Our target is an AlpA family transcriptional regulator from Camelimonas, or possibly one domain of it: MNHYEKIPQTKSERDVSAPACGAYAVRLPEAMRRTGLGRSTLYRAIAAGSLRSIKVGKCRLFRITDIEAFLEGSANG

Our starting binder is a nanobody: QVQLVETGGGLVQPGGSLRLSCAASGFDFRYYLMGWARQVPGKGLEWVSYIDPLNETEYQDSVKGRFTISRDNAKSTVYLQMNSLKPEDTAVYYCATSDDGYYDYYAFDSWGQGTQVTVSS

Backbone model:
């Protein structure tokens, strides 16, 4: 079990330390508004692994950067 | 429109069991978080349990190990199996749904009419 580490210098680690730029994460209604996508589409994307989400207590949240990554991955359609 | 109809309440002795059912309609049940809350006499409204579209579940500490939430997407129905019931579980139980992920009972957007559960000798 060696340390074939994930890229330790990933942008997400640096982004955590960046200056605040508003909300870091949003709930589902705002994710729907920001992406223009419906509830079923977002849940299918979560299940397929193409949209990352996190659970904090009783809430499912979407980091803004993960929404952006999802949309960038879909841009070429 | 959204309708939630609870059934399965009643009078039961301490240590007994009940299964509550909630039939849902008017929305795509598969993609909504469903949950149960209860109105306890003298304590107000409190959440009990929820289950999300990914089948992840949560329980209030006071019911963990005794209550089990489940969903059947084919029947658009959510269930609450309540075992080892105690007098403090006496309440009106409400089925509810939320369209923005859960935080507490006030995060629910739609509610049923409730079903009474009474645990007494």
């Amino acid at each position: 079990m060696n340390h074939y580490e994930k890229i330790p210098q990933t942008k997400s680690e640096r982004d955590v330390s960046a200056p605040a730029c508003g909300a870091y994460a949003v709930r589902l209604p705002e994710a729907m508004r920001r992406t223009g996508l419906g509830r079923s589409t977002l849940y299918r994307a979560i299940a397929a692994g193409s949209l990352r989400s996190i659970k904090v207590g009783k809430c499912r949240l979407f980091r803004i950067t993960d929404i952006e990554a999802f949309l960038e991955g879909s841009a070429n359609g | 429109q959204v309708q939630l109809v609870e059934t399965g309440g009643g009078l039961v002795q301490p240590g007994g069991s009940l299964r509550l059912s909630c039939a849902a309609s008017g929305f795509d049940f598969r993609y909504y978080l469903m949950g149960w809350a209860r109105q306890v006499p003298g304590k107000g409204l409190e959440w009990v349990s929820y289950i999300d579209p990914l089948n992840e579940t949560e329980y209030q500490d006071s019911v963990k190990g005794r209550f089990t939430i489940s969903r059947d997407n084919a029947k658009s129905t959510v269930y609450l199996q309540m075992n080892s019931l105690k007098p403090e579980d006496t309440a009106v139980y409400y089925c509810a749904t939320s369209d923005d992920g859960y935080y507490d009972y006030y995060a629910f957007d739609s509610w049923g009419q409730g079903t009474q559960v009474t645990v007494s000798s």

Residues are numbered straight along each chain, not by an antibody scheme. The target site is rich in positive charge. Its helices contribute L28, P29, R39, S40, Y43, R44, I46 and A47, its strands K55, C59 and R60, and its loops R27, G57 and K58.

At the start, the binder's Y31, in CDR1, lies against the target's R39, S40, Y43 and R44. In CDR2, P53 and L54 rest on target Y43, while D52, E56 and E58 between them form salt bridges with target K55 and R60. In CDR3, D100 pairs with target R27.

Every structure and binding effect you will meet here is computed, and none is measured. Each trial makes one or more swaps in the best binder so far, which I call the template, and is compared with it.

We begin with Y102Q. Should it be adopted, the target is predicted to be held about as tightly as before. The CDR3 tyrosine only grazes target C59, whereas the glutamine lies against both C59 and R27. The binder shifts, and its D99 gains a salt bridge with target R39. These extra contacts bring no clear advantage, so we keep the template.

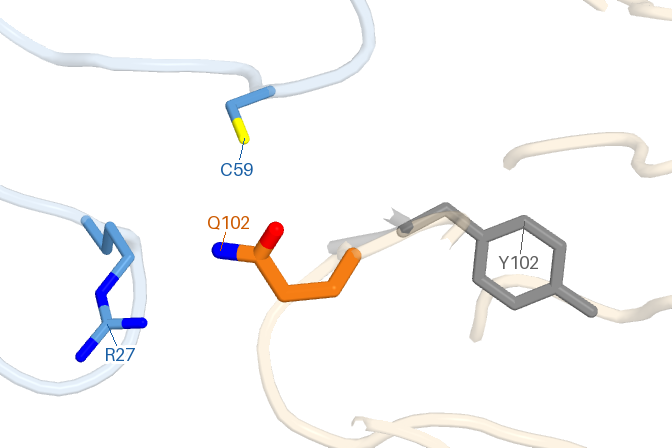
Y102Q beside target R27 and C59, with the old side chain in gray, the new one in orange and the target's residues in blue. Only one of the repeated predictions is pictured each time, with dashes for its possible hydrogen bonds; only those that persist from model to model count as bonds in the text.

For F29I+L33H+L54F+Y106H, the computed call is weaker binding than the template's. Of these positions, only 54 has a steady hold on the target, its leucine resting on Y43 and I46. A bulkier phenylalanine may fit poorly there, but the variant cannot be placed reliably, and the other swaps could equally disturb the binder's own loops.

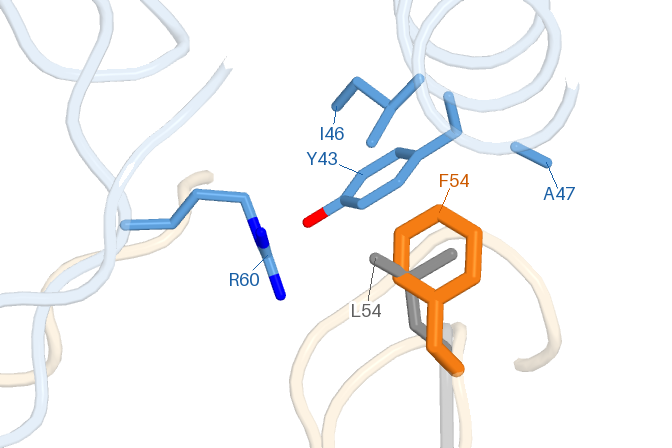
L54F, overlaid on the template's pose, with target Y43, I46, A47 and R60.

If Y31M+D52E+D99T+D100S is introduced, the predicted verdict is impairment. This removes the ring at 31, lengthens the acid that pairs with target R60, and neutralizes the residues beside target R39 and R27. Losing negative charge against such a basic surface could be costly, though no dependable structure emerges to show it.

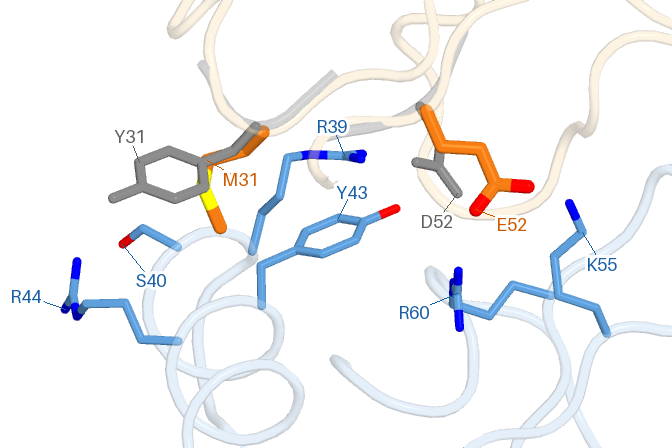
Y31M and D52E, overlaid on the template's pose, with target R39, S40, Y43, R44, K55 and R60.

Y31L+D100V+Y103W+D104W probably leaves the binder holding the target far less tightly. Leucine offers the target's helix less flat surface than tyrosine, and valine cannot keep D100's salt bridge to target R27. Two large rings also arrive where CDR3 only skimmed the target around K58. The binding mode is uncertain, so we cannot apportion the loss.

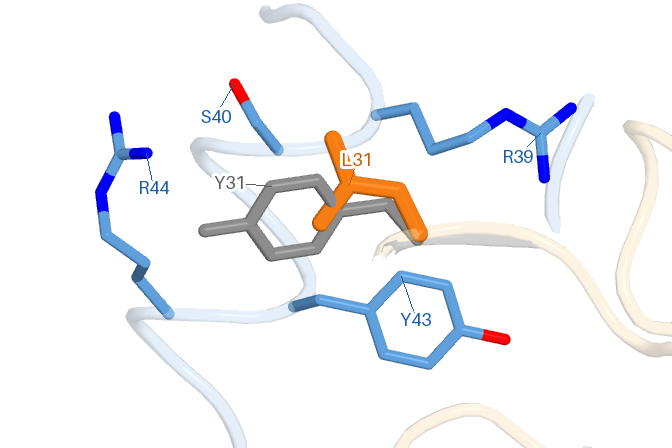
Y31L, overlaid on the template's pose, with target R39, S40, Y43 and R44.

If Y31F+L54A+Y102R+Y103T is made, the binder is expected to bind worse. Alanine shortens the side chain that reached target Y43 and I46, and arginine brings positive charge toward an already positive site. Position 31 loses its hydroxyl and 103 its ring. These are only suspects, since the complex is not modelled convincingly.

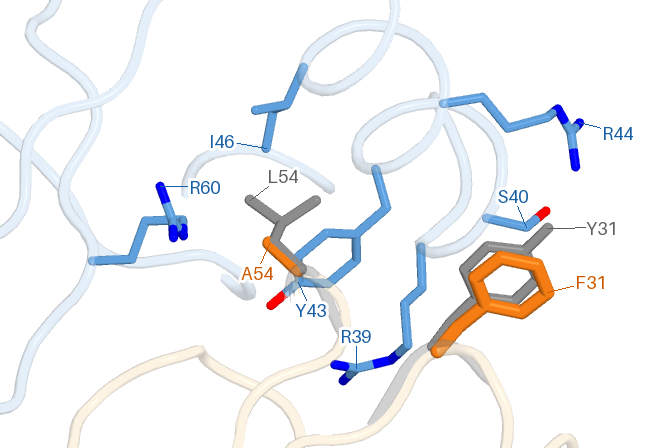
Y31F and L54A, overlaid on the template's pose, with target R39, S40, Y43, R44, I46 and R60.

L54F+G101D+Y102D probably impairs binding. The new acids replace CDR3 residues that merely brushed target K58 and C59, and their charge ought to suit the area. They come, however, with phenylalanine in place of the leucine on target Y43 and I46. Without a trustworthy pose, we cannot separate these effects.

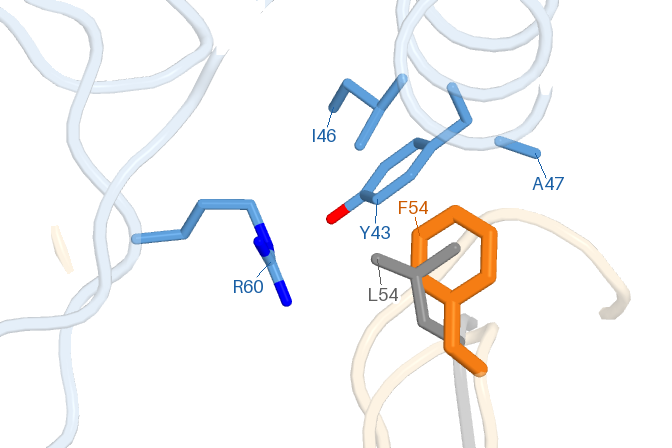
L54F, overlaid on the template's pose, with target Y43, I46, A47 and R60.

Should Y31W+D99G+G101D be adopted, the target is predicted to be held more tightly. Tryptophan covers the same target residues as tyrosine did, R39, S40, Y43 and R44, with a broader ring. Glycine at 99 keeps the hydrogen bond to target R39, which runs through backbone.

Now consider 101. Where glycine hardly met the target, aspartate in the shifted pose hydrogen-bonds to Y43 and lies against R60, making both a salt bridge and a backbone-to-backbone bond with it. That is an appealing explanation, but G101D was also in the previous trial, so the accompanying swaps evidently matter. All three go into the new template.

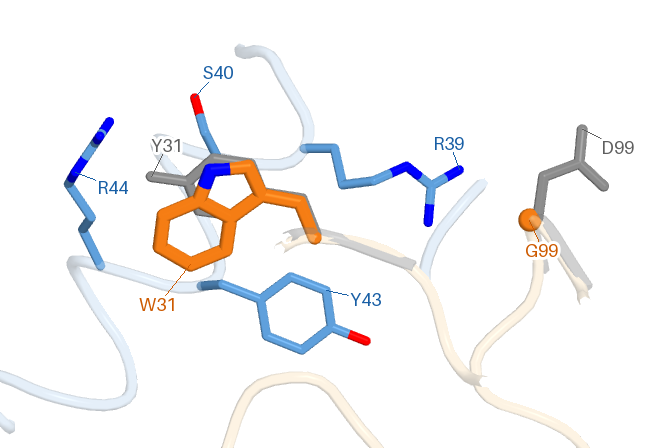
Y31W and D99G with target R39, S40, Y43 and R44, the old binder overlaid on the new pose.

For Y50F+P53N+L54F+D104S, the computed call is much weaker binding. The binder's P53 and L54 both sit on target Y43, and exchanging a rigid proline while enlarging its neighbor may reshape that part of CDR2. The other swaps remove polar groups near target K58. No credible complex is available to check either idea.

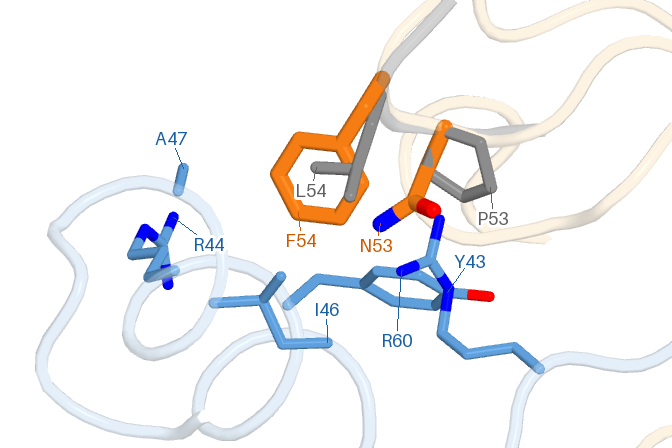
L54F and P53N, overlaid on the template's pose, with target Y43, R44, I46, A47 and R60.

If W31H+L54F+G99D+D104P is introduced, the predicted verdict is severe impairment, with no settled placement on the target. Histidine gives a smaller ring to the patch from target R39 to R44, while aspartate at 99 and proline at 104 both restrict the CDR3 backbone. Notice that L54F again appears in a losing set, though never on its own.

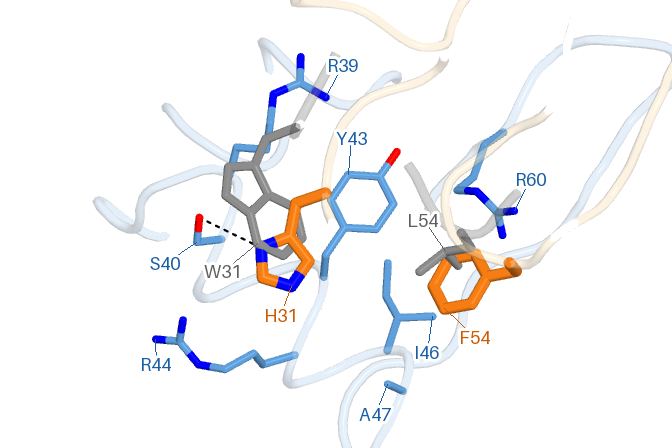
W31H and L54F with target R39, S40, Y43, R44, I46, A47 and R60.

W31Y+G99D+Y106F+A107Y probably leaves the binder holding the target less tightly. Tyrosine at 31 still covers its patch and adds a backbone hydrogen bond to target R39, while F106 makes no lasting contact. The binder shifts and engages the target's N-terminal stretch: D99 pairs with K11, and Y107 lies against T10, K11 and R14.

Meanwhile, the binder's D101 stops packing against target R60. My reading is that new peripheral contacts do not make up for loosening the center.

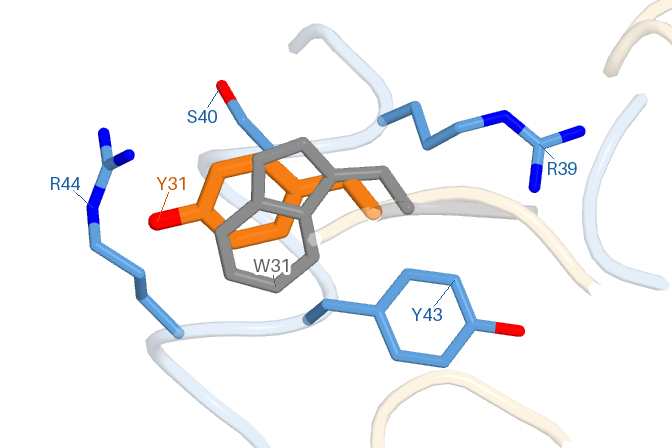
W31Y with target R39, S40, Y43 and R44.

If D52G is made, the binder is expected to bind worse. Here a single swap gives us a clean attribution. The aspartate formed a salt bridge with target R60, and glycine removes that charge while making CDR2 more flexible. The variant has no reliable pose, but the result suggests that the binder's other acids near R60 cannot stand in for D52.

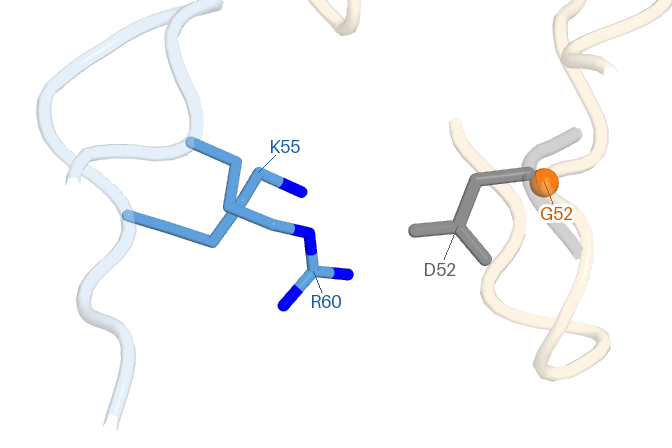
D52G with target K55 and R60.

W31Q+P53I+Y102E+Y106T probably impairs binding greatly. It takes away the tryptophan on the target's helix, the proline on target Y43, and the tyrosine that now rests on target R27 and C59. Glutamate might complement R27, but plausibly too much packing surface goes at once. The modelled geometry is too uncertain to say more.

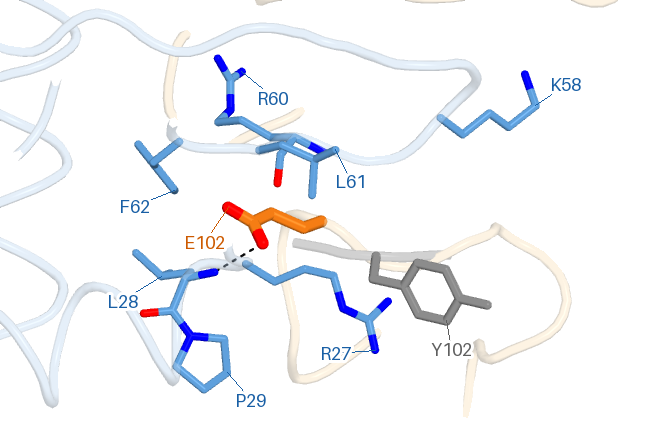
Y102E with target R27, L28, P29, K58, R60, L61 and F62.

Should L54I+Y103W+Y105V+Y106D be adopted, the target is predicted to be held more tightly. Isoleucine at 54 stays on target Y43 but lets go of I46. As the pose adjusts, W103 makes a backbone-to-backbone hydrogen bond with target K58, which the tyrosine only brushed. Position 105 has no steady contact before or after, whereas 106 gains one, a salt bridge to target R14.

The new polar links could explain the gain, although this trial isolates neither. All four swaps join the template.

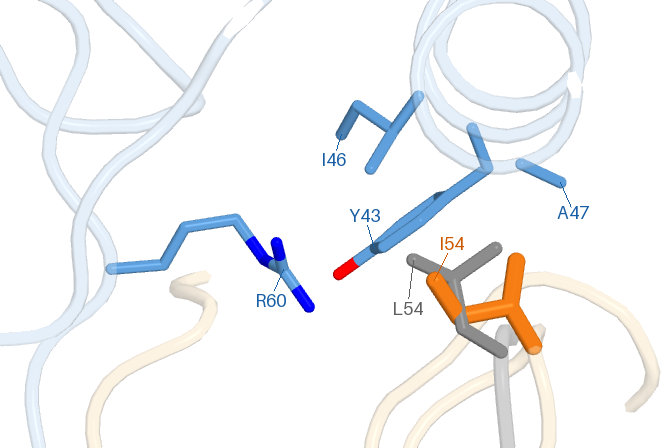
L54I with target Y43, I46, A47 and R60.

For W31F+Y50F+P53G+D100E, the computed call is much weaker binding. Much looks unchanged: F31 covers the same helical patch, F50 stays on target K58, and E100 still pairs with target R27. Yet G53 nearly loses touch with target Y43, and in the shifted pose D101 no longer packs against target R60. The binder's I54 picks up target I46, but I suspect the center of the interface fits less snugly.

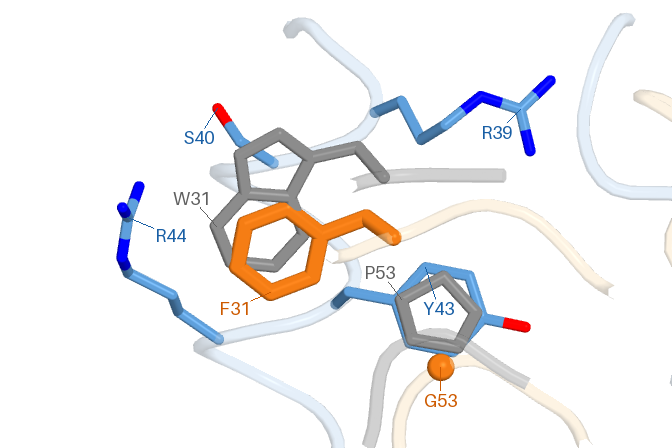
W31F and P53G with target R39, S40, Y43 and R44.

If D106G is introduced, the predicted verdict is impairment. The salt bridge to target R14 disappears, leaving a glycine that just grazes target P8. The binder also moves, so that its I54 comes off target Y43 and its D104 stops packing on target K58. This lone swap supports aspartate at 106, perhaps for positioning the loop as well as for its charge.

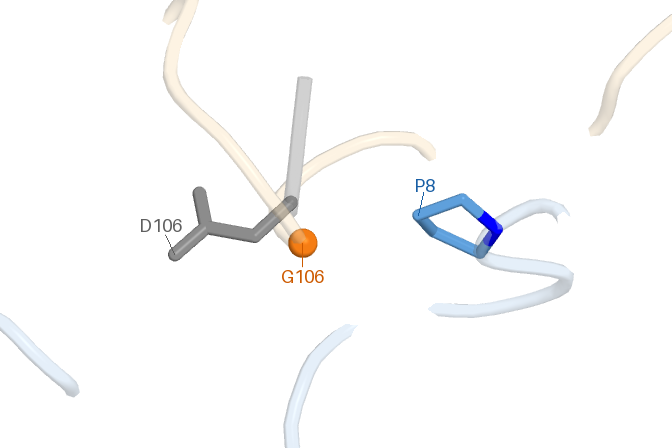
D106G near target P8, the old binder overlaid on the new pose.

G26S+Y32E+D106G+S110Y probably leaves the binder holding the target far less tightly. It repeats the loss of the bridge to target R14 and also removes the ring at 32, which lay against target I7 and R39. An acid near arginine sounds attractive, but it may not replace that packing. Positions 26 and 110 had little or no contact, and we get no firm structure to consult.

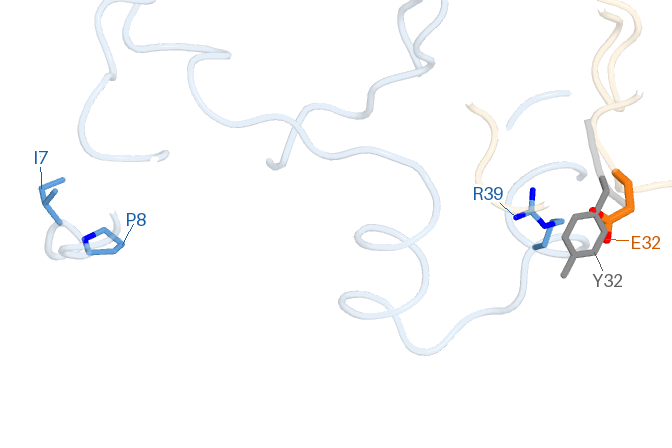
Y32E with target I7, P8 and R39.

If W31H+S98T+D101I+D109Y is made, the binder is expected to bind far worse. An isoleucine side chain can supply neither D101's hydrogen bond to target Y43 nor its salt bridge to target R60, and the ring at 31 shrinks as well. Those seem likelier causes than 98 and 109, which were scarcely engaged, but the variant's placement remains unresolved.

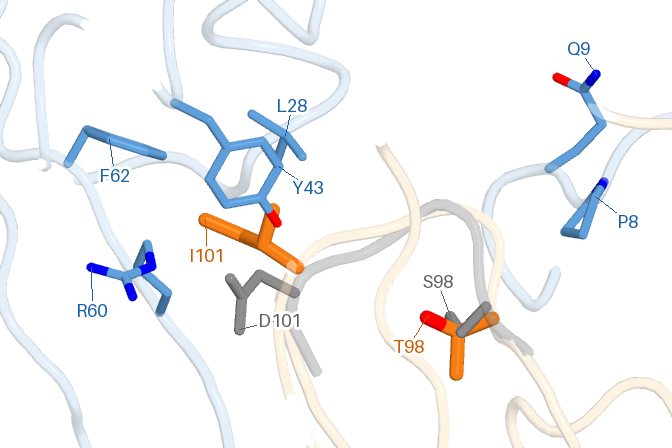
D101I and S98T, overlaid on the template's pose, with target P8, Q9, L28, Y43, R60 and F62.

Y50F+D104P+D109E probably impairs binding. Phenylalanine at 50 keeps its place on target K58, and 109 loses only a faint touch on target K11. Proline at 104, though, gives up both packing and a salt bridge with K58, and the neighboring W103 loses its backbone bond to that lysine. In the shifted pose, the binder's E58 pairs with target K55 and its Y102 meets target R27, apparently without compensating.

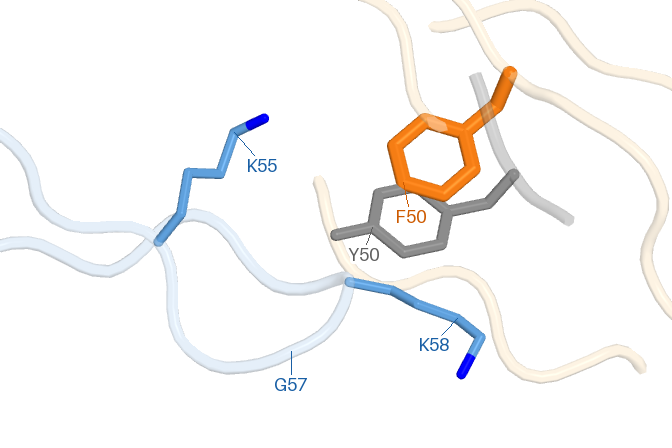
Y50F with target K55, G57 and K58.

Should A107G be adopted, the target is predicted to be held much more tightly. The alanine only skims target K11, and the glycine has no steady contact at all, so local contacts do not explain the gain. Elsewhere, the binder's Y50 trades packing on target K58 for a hydrogen bond to K55, its W103 settles against that same K55, and its Y102 meets target R27. Perhaps losing the methyl group lets CDR3 adopt a better-fitting shape. We keep this swap.

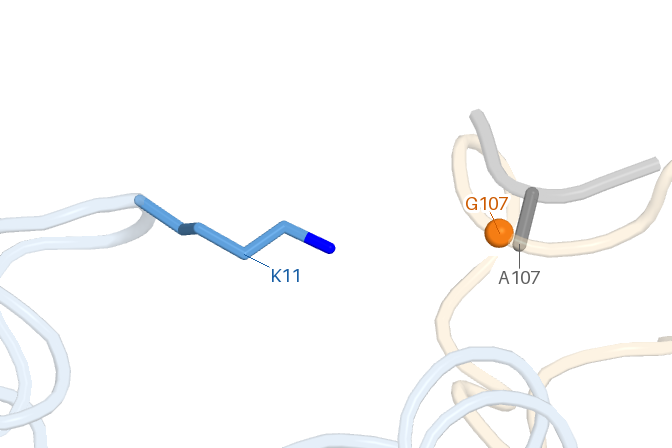
A107G near target K11.

That gives our best design, Y31W+L54I+D99G+G101D+Y103W+Y105V+Y106D+A107G, with a confidently modelled interface and predicted binding far better than at the start: QVQLVETGGGLVQPGGSLRLSCAASGFDFRWYLMGWARQVPGKGLEWVSYIDPINETEYQDSVKGRFTISRDNAKSTVYLQMNSLKPEDTAVYYCATSGDDYWDVDGFDSWGQGTQVTVSS

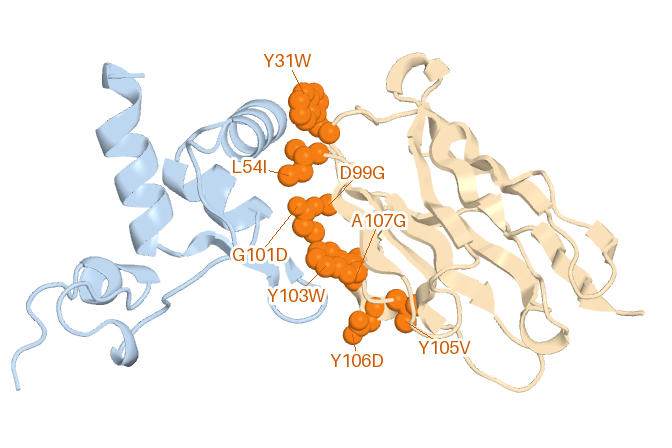
The whole final complex, with the target in pale blue, the binder in pale orange and the side chains that differ from the start as orange spheres.

So what does this target want? The predictions favor well-placed acids against its basic residues: binder D52, E56 and D101 around target R60, E56 also on K55, and D100 on R27. D101 additionally links to target Y43. Single swaps support keeping D52 and D106, although D106's bridge to target R14 is not among the final contacts.

They also favor broad rings and close packing. On the target's helix, the binder's W31 covers R39, S40, Y43 and R44, Y32 holds R39, and the compact P53 and I54 rest on Y43. Around the target's strands, W103 spans K55, K58, C59 and R60, Y50 offers its hydroxyl to K55, Y102 lies on R27 and C59, and W47 and D104 meet K58. Within CDR3, glycine suffices for the backbone bond at 99, and at 107 it gives the clearest predicted gain from any single swap.

The predictions discourage stripping out those acids, shrinking the ring at 31, replacing P53, or introducing phenylalanine at 54 or proline at 104, though most of these warnings come from combined swaps. Above all, they favor preserving the fit around target Y43, K58 and R60 over collecting extra contacts at the edges.